Fitting an antibody to a tryptophan-rich patch of arylsulfatase

This site on a bacterial arylsulfatase poses a problem of mixed chemistry. Neighbouring tryptophans sit on a short helix, with acidic side chains nearby and a basic loop alongside. A binder has to cover greasy aromatic rings while leaving the charged groups either paired or in water. Ours is an antibody Fv, numbered sequentially along each chain. Every structure and binding outcome here is a prediction, with no experimental measurement behind it.

The target sequence is MAVLKIISETGMFHSACCCTYSEPSTESWYGFLPAVHRRPVSKGKVDFADRSDKINHYITFEVNEGRLKKAVKATVAEYAEKDYILMVSDCVSFSADLARRCRLKVPRVNMTPYGFIEVLSWWNDYIKYE

The starting antibody is VH: EVQLVESGGGLIQPGGSLRLSCAASGLTISSRVMSWVRQAPGKGLEWVSVINVGGNTRYADSVKGRFTISRDNSKNTLYLQMNSLRAEDTAVYYCARLTSYGLSWGQGTLVTVSS VL: DIQMTQSPSSLSASVGDRVTITCQASQDSGFGLNWYQQKPGKAPKLLIYDDDTLQTGVPSRFSGSGSGTDFTFTISSLQPEDIATYYCQQEGRYYLTFGQGTRLEIK

This is the structural model for those sequences.
Amino acid sequence: MAVLKIISETGMFHSACCCTYSEPSTESWYGFLPAVHRRPVSKGKVDFADRSDKINHYITFEVNEGRLKKAVKATVAEYAEKDYILMVSDCVSFSADLARRCRLKVPRVNMTPYGFIEVLSWWNDYIKYE
Amino acid sequence: EVQLVESGGGLIQPGGSLRLSCAASGLTISSRVMSWVRQAPGKGLEWVSVINVGGNTRYADSVKGRFTISRDNSKNTLYLQMNSLRAEDTAVYYCARLTSYGLSWGQGTLVTVSS
Amino acid sequence: DIQMTQSPSSLSASVGDRVTITCQASQDSGFGLNWYQQKPGKAPKLLIYDDDTLQTGVPSRFSGSGSGTDFTFTISSLQPEDIATYYCQQEGRYYLTFGQGTRLEIK
Repeated sequence: MAVLKIISETGMFHSACCCTYSEPSTESWYGFLPAVHRRPVSKGKVDFADRSDKINHYITFEVNEGRLKKAVKATVAEYAEKDYILMVSDCVSFSADLARRCRLKVPRVNMTPYGFIEVLSWWNDYIKYE
Repeated sequence: EVQLVESGGGLIQPGGSLRLSCAASGLTISSRVMSWVRQAPGKGLEWVSVINVGGNTRYADSVKGRFTISRDNSKNTLYLQMNSLRAEDTAVYYCARLTSYGLSWGQGTLVTVSS
Repeated sequence: DIQMTQSPSSLSASVGDRVTITCQASQDSGFGLNWYQQKPGKAPKLLIYDDDTLQTGVPSRFSGSGSGTDFTFTISSLQPEDIATYYCQQEGRYYLTFGQGTRLEIK
């Protein structure tokens, strides 16, 4: 089995995901950012930077490893073609689409990163929520 | 596989109290979103209460202040404490697990509140 | 809280008929809608989740469609064993809500 971690970042309204696999033991980060730094509308880009030192708030889920790999591949492919549009197609929508592909219960309305994680904690079987 | 078995239903007078239990097998209640849903005879389904993995609870307005959802993780059992019972609380009470695929239900236990 | 209204409240149809039941939410909750079948004396059974996804083991004559606030449940060719009451269900932010139910009978 694998672990999906979804985070809200310190000091910014940003969400990212960390996928931890067991075979082989690996950890990978995924997020969606505007290509032009801090622009609310721009070309989007999928980001792979390690965000572990920026975690303000997070939730973790146990997910089937094959499902998580497929979900990541599909979400990255979809968002490689998207514009970044705050509250429409943004960092939270990326995390939400990834979670939905992992069969988590995810609302289709956009939220802040913190609010998004709170709603996930209400309706899903999570491992840890802080 | 996964089974949810409710118990503790019965006949009680208005103003009385009753505690329902839901014993689970094939799943760990403390790591699941759990709910009570009721159905009055001949009527539709009515949500009663939910407890999330973190232990946070919510209640339908019709039972708020009178009913308490809880769990005992050592017994893998969900509870519904029902106080100040009224005739309109007469129903089959279902224990249910909430998944991303909707609710998975137990068989129900009948509570009859009769004056 | 979001209110769920099913239509019709009851209906009679013949074996082989196409049956349509609707569910309307007072506002978009953001969550997917589920459909349950309940036969007399039994617990409800999930048929369809997340608007249109068929639960494993459910016959293909059942389907769901719609999004947002307007949802439709269809039985493409009614069978005798489909006598039941059907419910839609959805999450709100901190609560669950059900439609009032549709009782289906066979003529």

At the outset, both chains gather around the target's Trp122 and Trp123. The heavy chain also reaches the target's Asp125 and Tyr126, while the light chain meets its Lys105 and Arg108. In each round a script mutates the parent, meaning the best design so far, and we compare the variant with it.

We begin with alanine in place of heavy-chain Val50, arginine in place of heavy-chain Gly54 and glycine in place of light-chain Leu96. Bearing these, the antibody is predicted to bind far less strongly. In the parent, the valine and leucine rest against the target's Trp123, and the glycine backbone hydrogen-bonds to its Tyr126. The variant has no reliable pose. Stripping carbon from around the tryptophan is a plausible cause, though the bulky arginine could also contribute.

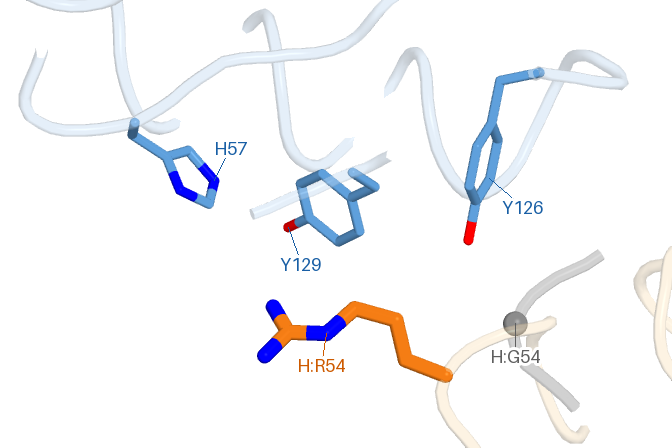
Arginine in place of heavy-chain Gly54, near the target's His57, Tyr126 and Tyr129, with the old residue gray, the new one orange and the target blue. Here and below, any dashes link polar atoms that lie close in one sampled model; the text follows the consensus of the predictions, so the two can differ.

Next come phenylalanine in place of heavy-chain Val33, tyrosine in place of heavy-chain Val53 and alanine in place of light-chain Gly92. Here the predicted grip is much looser. Heavy-chain Val33 normally lies against the target's Trp123 and Asn124, its backbone bonded to Asp125. The other valine meets the target's Tyr126, and the glycine backbone bonds to Trp123. All the replacements are larger, so crowding may explain why no clear pose emerges.

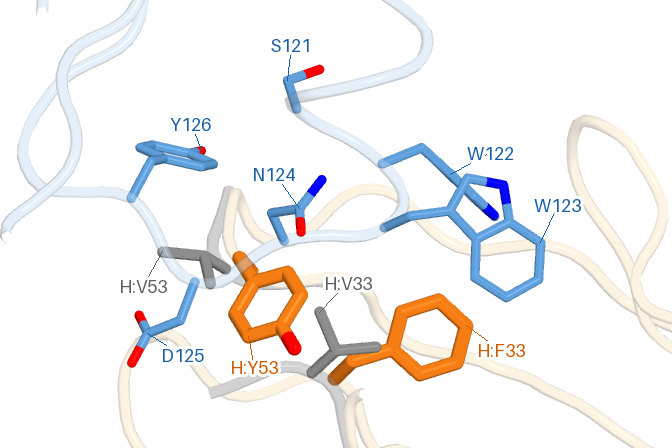
Tyrosine in place of heavy-chain Val53 and phenylalanine in place of heavy-chain Val33, beside target residues Ser121 to Tyr126.

Now take histidine in place of heavy-chain Arg58 and aspartate in place of light-chain Tyr94. Computed binding trails the parent's by a wide margin. Both original side chains lean on the target's Trp122, and without them the antibody cannot be placed with confidence. Aspartate offers little surface to a ring, and it might also be repelled by the target's Glu118.

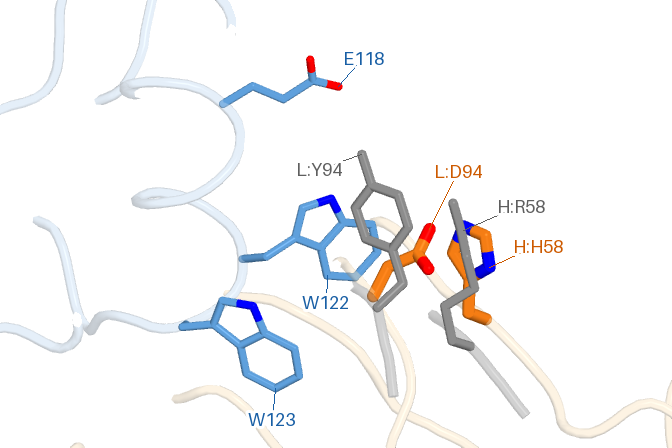
Aspartate in place of light-chain Tyr94 and histidine in place of heavy-chain Arg58, with the target's Glu118, Trp122 and Trp123.

Threonine in place of light-chain Glu91, with arginine in place of light-chain Tyr94, is expected to make the antibody a stronger binder, and this variant becomes the parent. The threonine keeps contact with the target's Trp123 but gives up the glutamate's salt bridge to Lys105. The arginine only grazes Trp123, whereas the tyrosine lay against Trp122. Elsewhere, heavy-chain Asn52 gains a hydrogen bond to the backbone of the target's Ser121, and light-chain Asp50 loses its salt bridge to Arg108. The contacts don't readily explain the gain, but removing an acid from beside a tryptophan may help, since burying charge is costly.

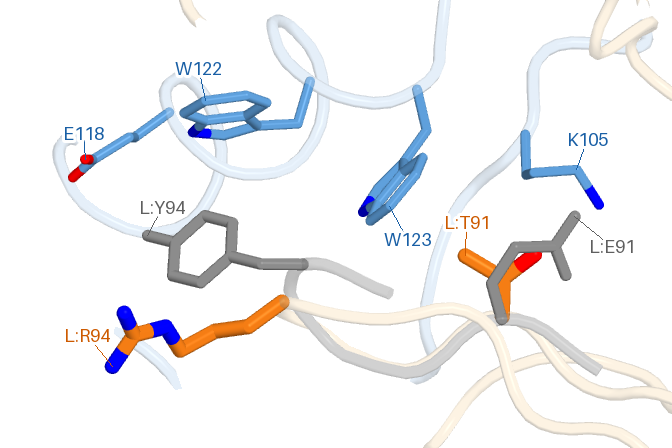
Threonine in place of light-chain Glu91 and arginine in place of light-chain Tyr94, with the target's Lys105, Glu118, Trp122 and Trp123.

With asparagine in place of heavy-chain Arg58 and serine in place of light-chain Tyr95, predicted strength is essentially unchanged, so the parent stays. The shorter asparagine only brushes the target's Trp122, and the serine, like the tyrosine, hardly reaches Trp123. Heavy-chain Ser100 picks up contact with the target's Lys105, while the hydrogen bond to its Ser121 disappears.

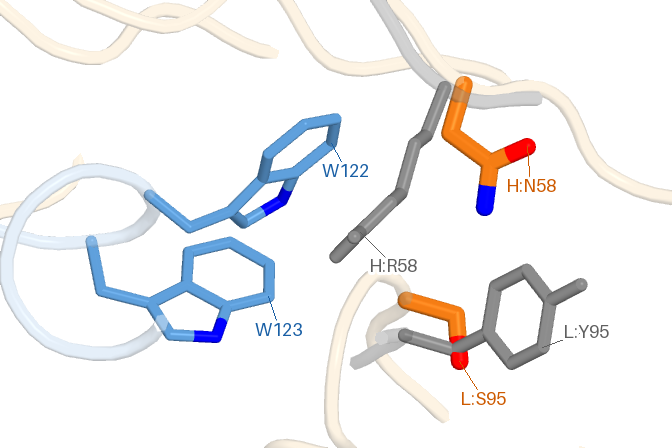
Asparagine in place of heavy-chain Arg58 and serine in place of light-chain Tyr95, near the target's Trp122 and Trp123.

What about serine in place of light-chain Tyr95 on its own? The modelled binding is far looser. Again the bond from heavy-chain Asn52 to the target's Ser121 goes, though neither tyrosine nor serine does more than graze Trp123. The effect is probably indirect, perhaps through the shape of the light-chain loop. Set beside the previous round, this suggests that asparagine at heavy-chain position 58 offsets the loss.

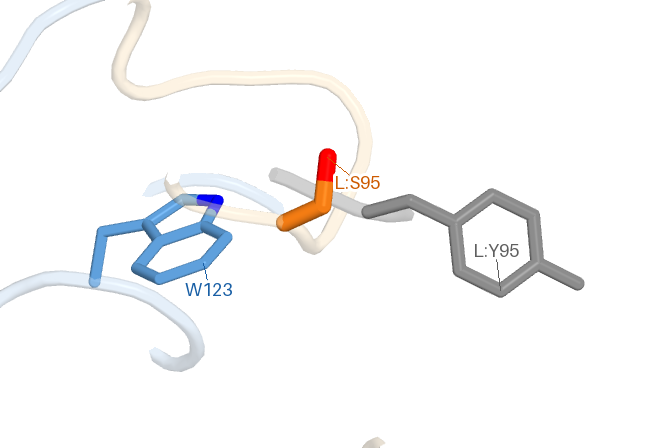
Serine in place of light-chain Tyr95, with the target's Trp123.

We turn to isoleucine in place of heavy-chain Arg58 and phenylalanine in place of light-chain Tyr95. Predicted binding falls short of the parent's. The isoleucine still covers the target's Trp122, but the phenylalanine makes no lasting contact, and heavy-chain Leu98 comes away from the target's Lys105. Making this pair more hydrophobic brings no apparent reward.

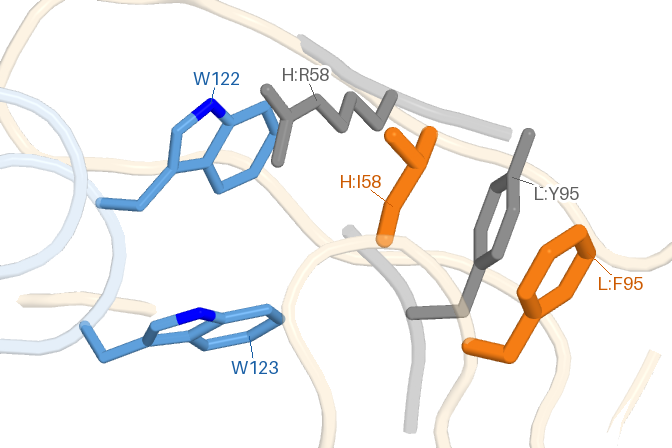
Isoleucine in place of heavy-chain Arg58 and phenylalanine in place of light-chain Tyr95, near the target's Trp122 and Trp123.

Arginine in place of heavy-chain Val33, together with aspartate in place of heavy-chain Thr57, is expected to leave a much weaker binder. No dependable pose is found. The threonine was only at the fringe of the target's Trp122, whereas the valine fits against Trp123 and Asn124. I suspect the long, charged arginine suits that space poorly, although the mutations aren't separated.

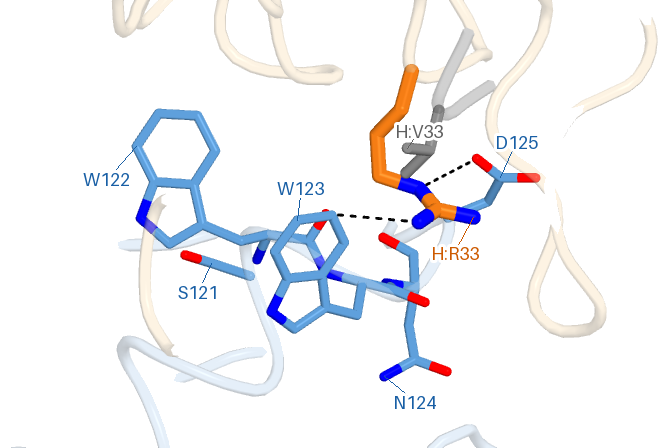
Arginine in place of heavy-chain Val33, beside target residues Ser121 to Asp125.

The next variant has phenylalanine in place of heavy-chain Arg58, isoleucine in place of light-chain Arg93 and tyrosine in place of light-chain Leu96. So equipped, it is computed to bind far less strongly. The phenylalanine meets the target's Trp123 instead of Trp122, and the tyrosine stays on Trp123. The isoleucine lies against Trp122, and that position loses its backbone bond to Trp123. Light-chain Asp50 regains the target's Arg108, but heavy-chain Asn52 loses its bond to Ser121, and heavy-chain Asn56 leaves Trp122. The added rings seem to rearrange the fit around the tryptophans.

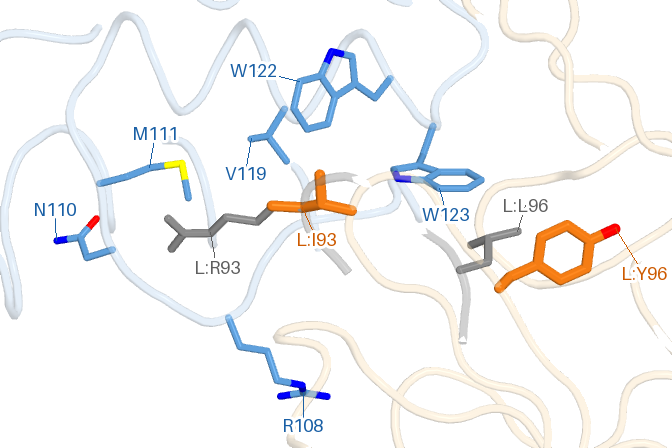
Isoleucine in place of light-chain Arg93 and tyrosine in place of light-chain Leu96, with target residues including Val119, Trp122 and Trp123.

Consider arginine in place of heavy-chain Val50, tyrosine in place of heavy-chain Gly54 and alanine in place of light-chain Gly30. The predicted hold is much looser, with no trustworthy pose. In the parent this valine touches both target tryptophans, while the heavy-chain and light-chain glycines make backbone bonds to the target's Tyr126 and Arg108, respectively. Both smaller and larger replacements for the valine have now fared badly, though always in company, which hints that it fits its space closely.

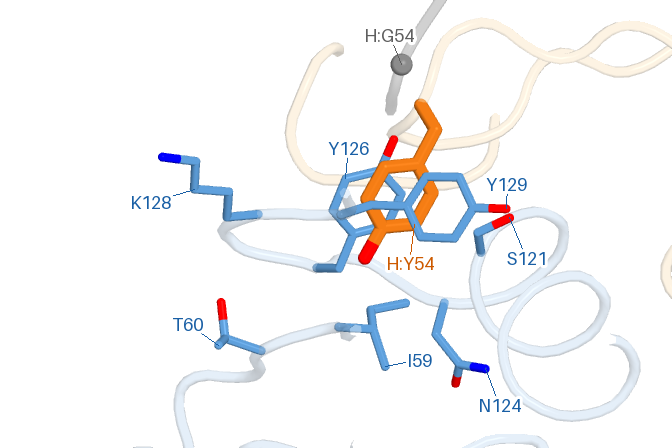
Tyrosine in place of heavy-chain Gly54, laid onto the parent's pose near the target's Asn124, Tyr126, Lys128 and Tyr129.

Now we try asparagine in place of heavy-chain Leu98, methionine in place of light-chain Gly30 and serine in place of light-chain Tyr95. Modelled binding surpasses the parent's, and all of these are carried forward. The methionine keeps the backbone bond to the target's Arg108 and lays its flexible, nonpolar side chain on Pro107 and Val119. The asparagine holds on to the target's Trp123 but lets go of Lys105, which heavy-chain Ser100 now touches. Light-chain Arg93 gains a salt bridge to the target's Glu118 and contact with Val119. The serine remains peripheral and was harmful alone, so the newly covered hydrophobic patch is an attractive explanation, though an untested one.

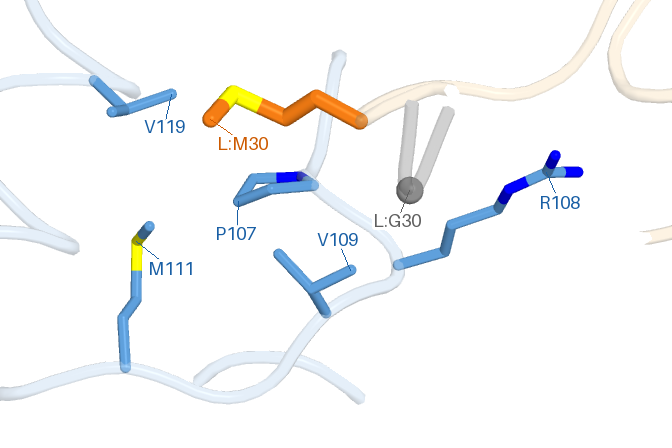
Methionine in place of light-chain Gly30, with target residues including Pro107, Arg108 and Val119.

In the heavy chain, leucine in place of Gly54, serine in place of Arg97 and tryptophan in place of Tyr101 are expected to weaken binding greatly. The leucine keeps its backbone bond and adds packing on the target's Tyr126 and Tyr129. The tryptophan spreads across the target's Arg103, Leu104 and Lys105, where the tyrosine merely skimmed Arg103. But the serine forfeits the salt bridge to the target's Asp125, and heavy-chain Val33 and Val53 lose their hold on that residue too. Extra surface at the edges apparently cannot pay for abandoning the aspartate.

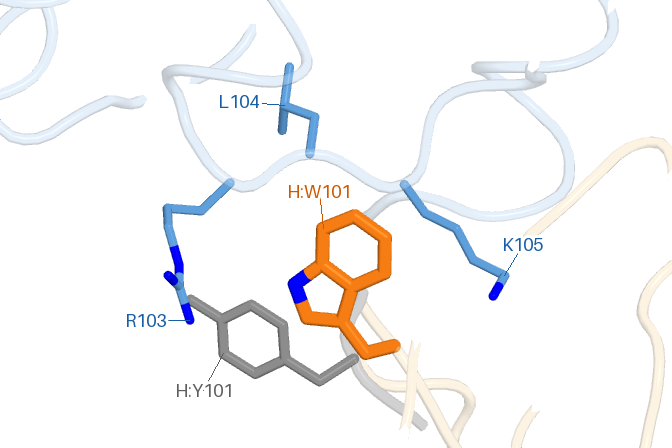
Tryptophan in place of heavy-chain Tyr101, against the target's Arg103, Leu104 and Lys105.

Bearing arginine in place of light-chain Gly92, the antibody is predicted to bind about as strongly as before, and the parent is kept. The backbone bond to the target's Trp123 survives, and the new side chain adds no contact. There is evidently room here, which makes the earlier alanine at this position a less likely culprit.

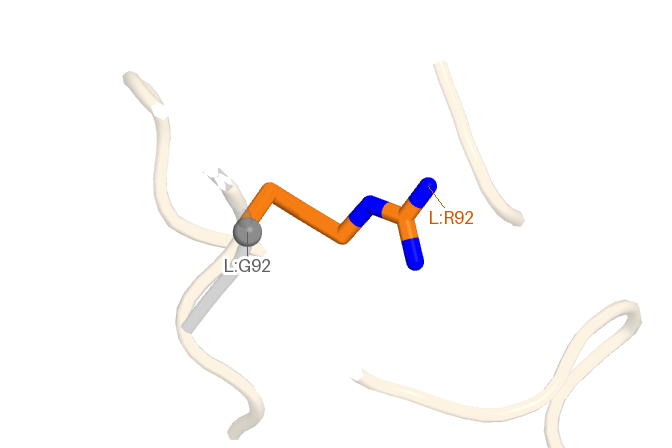
Arginine in place of light-chain Gly92, with no target residue close enough to be drawn.

Then we have asparagine in place of heavy-chain Ser31, tyrosine in place of heavy-chain Val33 and methionine in place of light-chain Gly92. Computed binding is much looser. The asparagine, like the serine, scarcely meets the target's Asp125, and the methionine preserves the backbone bond to Trp123. The tyrosine reaches both target tryptophans but loses the valine's contact with Asn124 and backbone bond to Asp125. Heavy-chain Val50 also slips off Trp123, and heavy-chain Val53 off Asp125. The ring probably wedges the surfaces apart, consistent with the other large replacements for this valine.

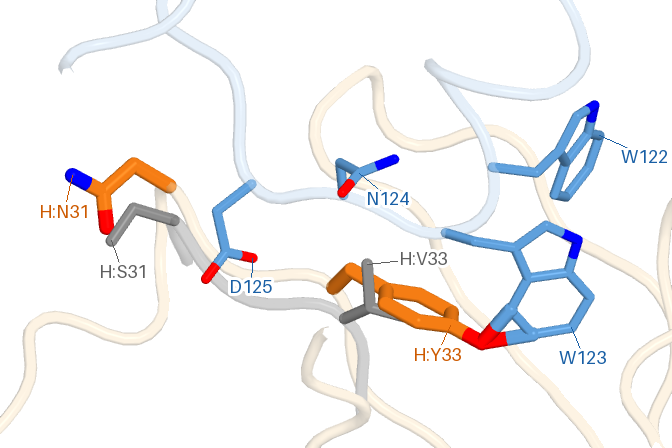
Tyrosine in place of heavy-chain Val33 and asparagine in place of heavy-chain Ser31, beside target residues Trp122 to Asp125.

Here is asparagine in place of heavy-chain Arg58, now by itself. Its predicted binding exceeds the parent's, and it becomes the new parent. Old and new side chains both lie against the target's Trp122, so the contacts don't explain the improvement. A compact, neutral amide may simply settle there more easily than a long cation. Light-chain Ser95 is present, as it was when this mutation seemed helpful before.

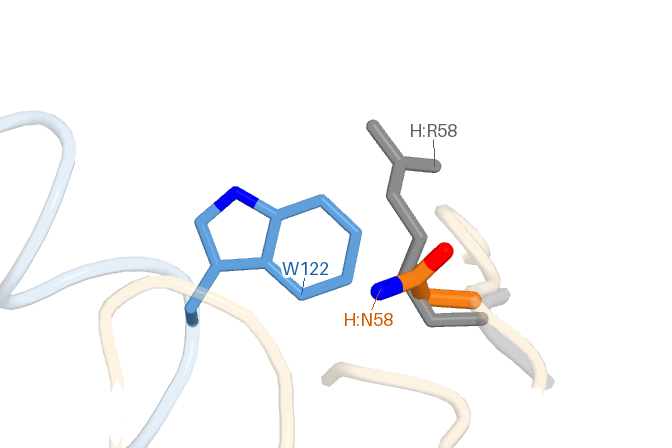
Asparagine in place of heavy-chain Arg58, against the target's Trp122.

Lysine in place of heavy-chain Arg32, with serine in place of light-chain Arg93, is expected to leave binding about the same, so the parent stays. The lysine only brushes the target's Asp125, losing the salt bridge. The serine gives up the target's Glu118 and Val119 but retains the backbone bond to Trp123. Perhaps these salt bridges add little because other arginines can serve the same acids.

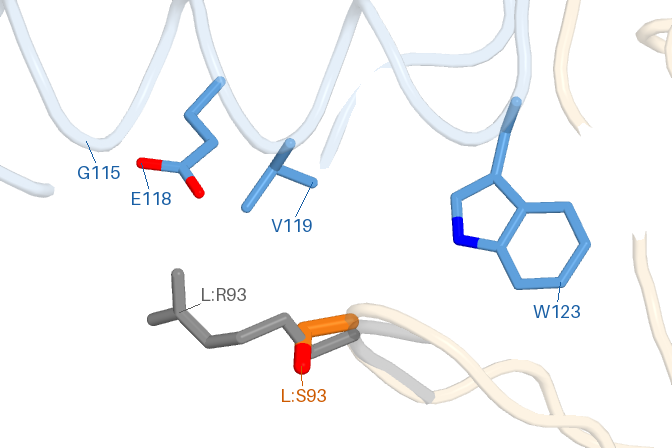
Serine in place of light-chain Arg93, with the target's Gly115, Glu118, Val119 and Trp123.

The best design overall therefore carries heavy-chain Asn58 and Asn98, with light-chain Met30, Thr91, Arg94 and Ser95. It is predicted to bind far more strongly than the starting antibody, and its modelled interface is confident. In it, light-chain Arg94 lies against the target's Trp122 and pairs with Glu118.

Its sequence is VH: EVQLVESGGGLIQPGGSLRLSCAASGLTISSRVMSWVRQAPGKGLEWVSVINVGGNTNYADSVKGRFTISRDNSKNTLYLQMNSLRAEDTAVYYCARNTSYGLSWGQGTLVTVSS VL: DIQMTQSPSSLSASVGDRVTITCQASQDSMFGLNWYQQKPGKAPKLLIYDDDTLQTGVPSRFSGSGSGTDFTFTISSLQPEDIATYYCQQTGRRSLTFGQGTRLEIK

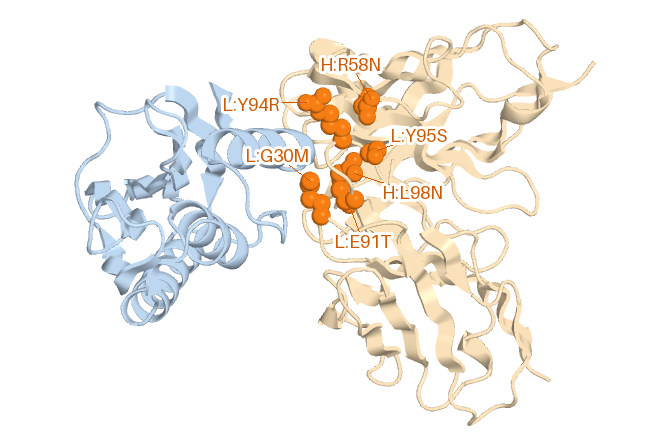
The whole final complex, with the target pale blue, the antibody pale orange and side chains that differ from the start as orange spheres.

So what does this target want? The predictions favor a close, modestly sized lining around its Trp122 and Trp123: valines at heavy-chain 33 and 50, leucine at light-chain 96, and small neutral polar residues at heavy-chain 58 and 98 and light-chain 91. They favor holding the target's Asp125 with heavy-chain Arg97 and the backbone of heavy-chain Val33. They also favor a nonpolar side chain at light-chain 30, over the target's Pro107 and Val119, and arginine at light-chain 94, near its Glu118. Light-chain 92 and 93 seem to matter mainly for their backbone bonds to Trp123.

The predictions argue against rings or long charged side chains in that lining, against serine at light-chain 95 without compensating changes, and against trading the hold on Asp125 for packing at the rim. Most of these preferences rest on mutations made together, and all await experiment.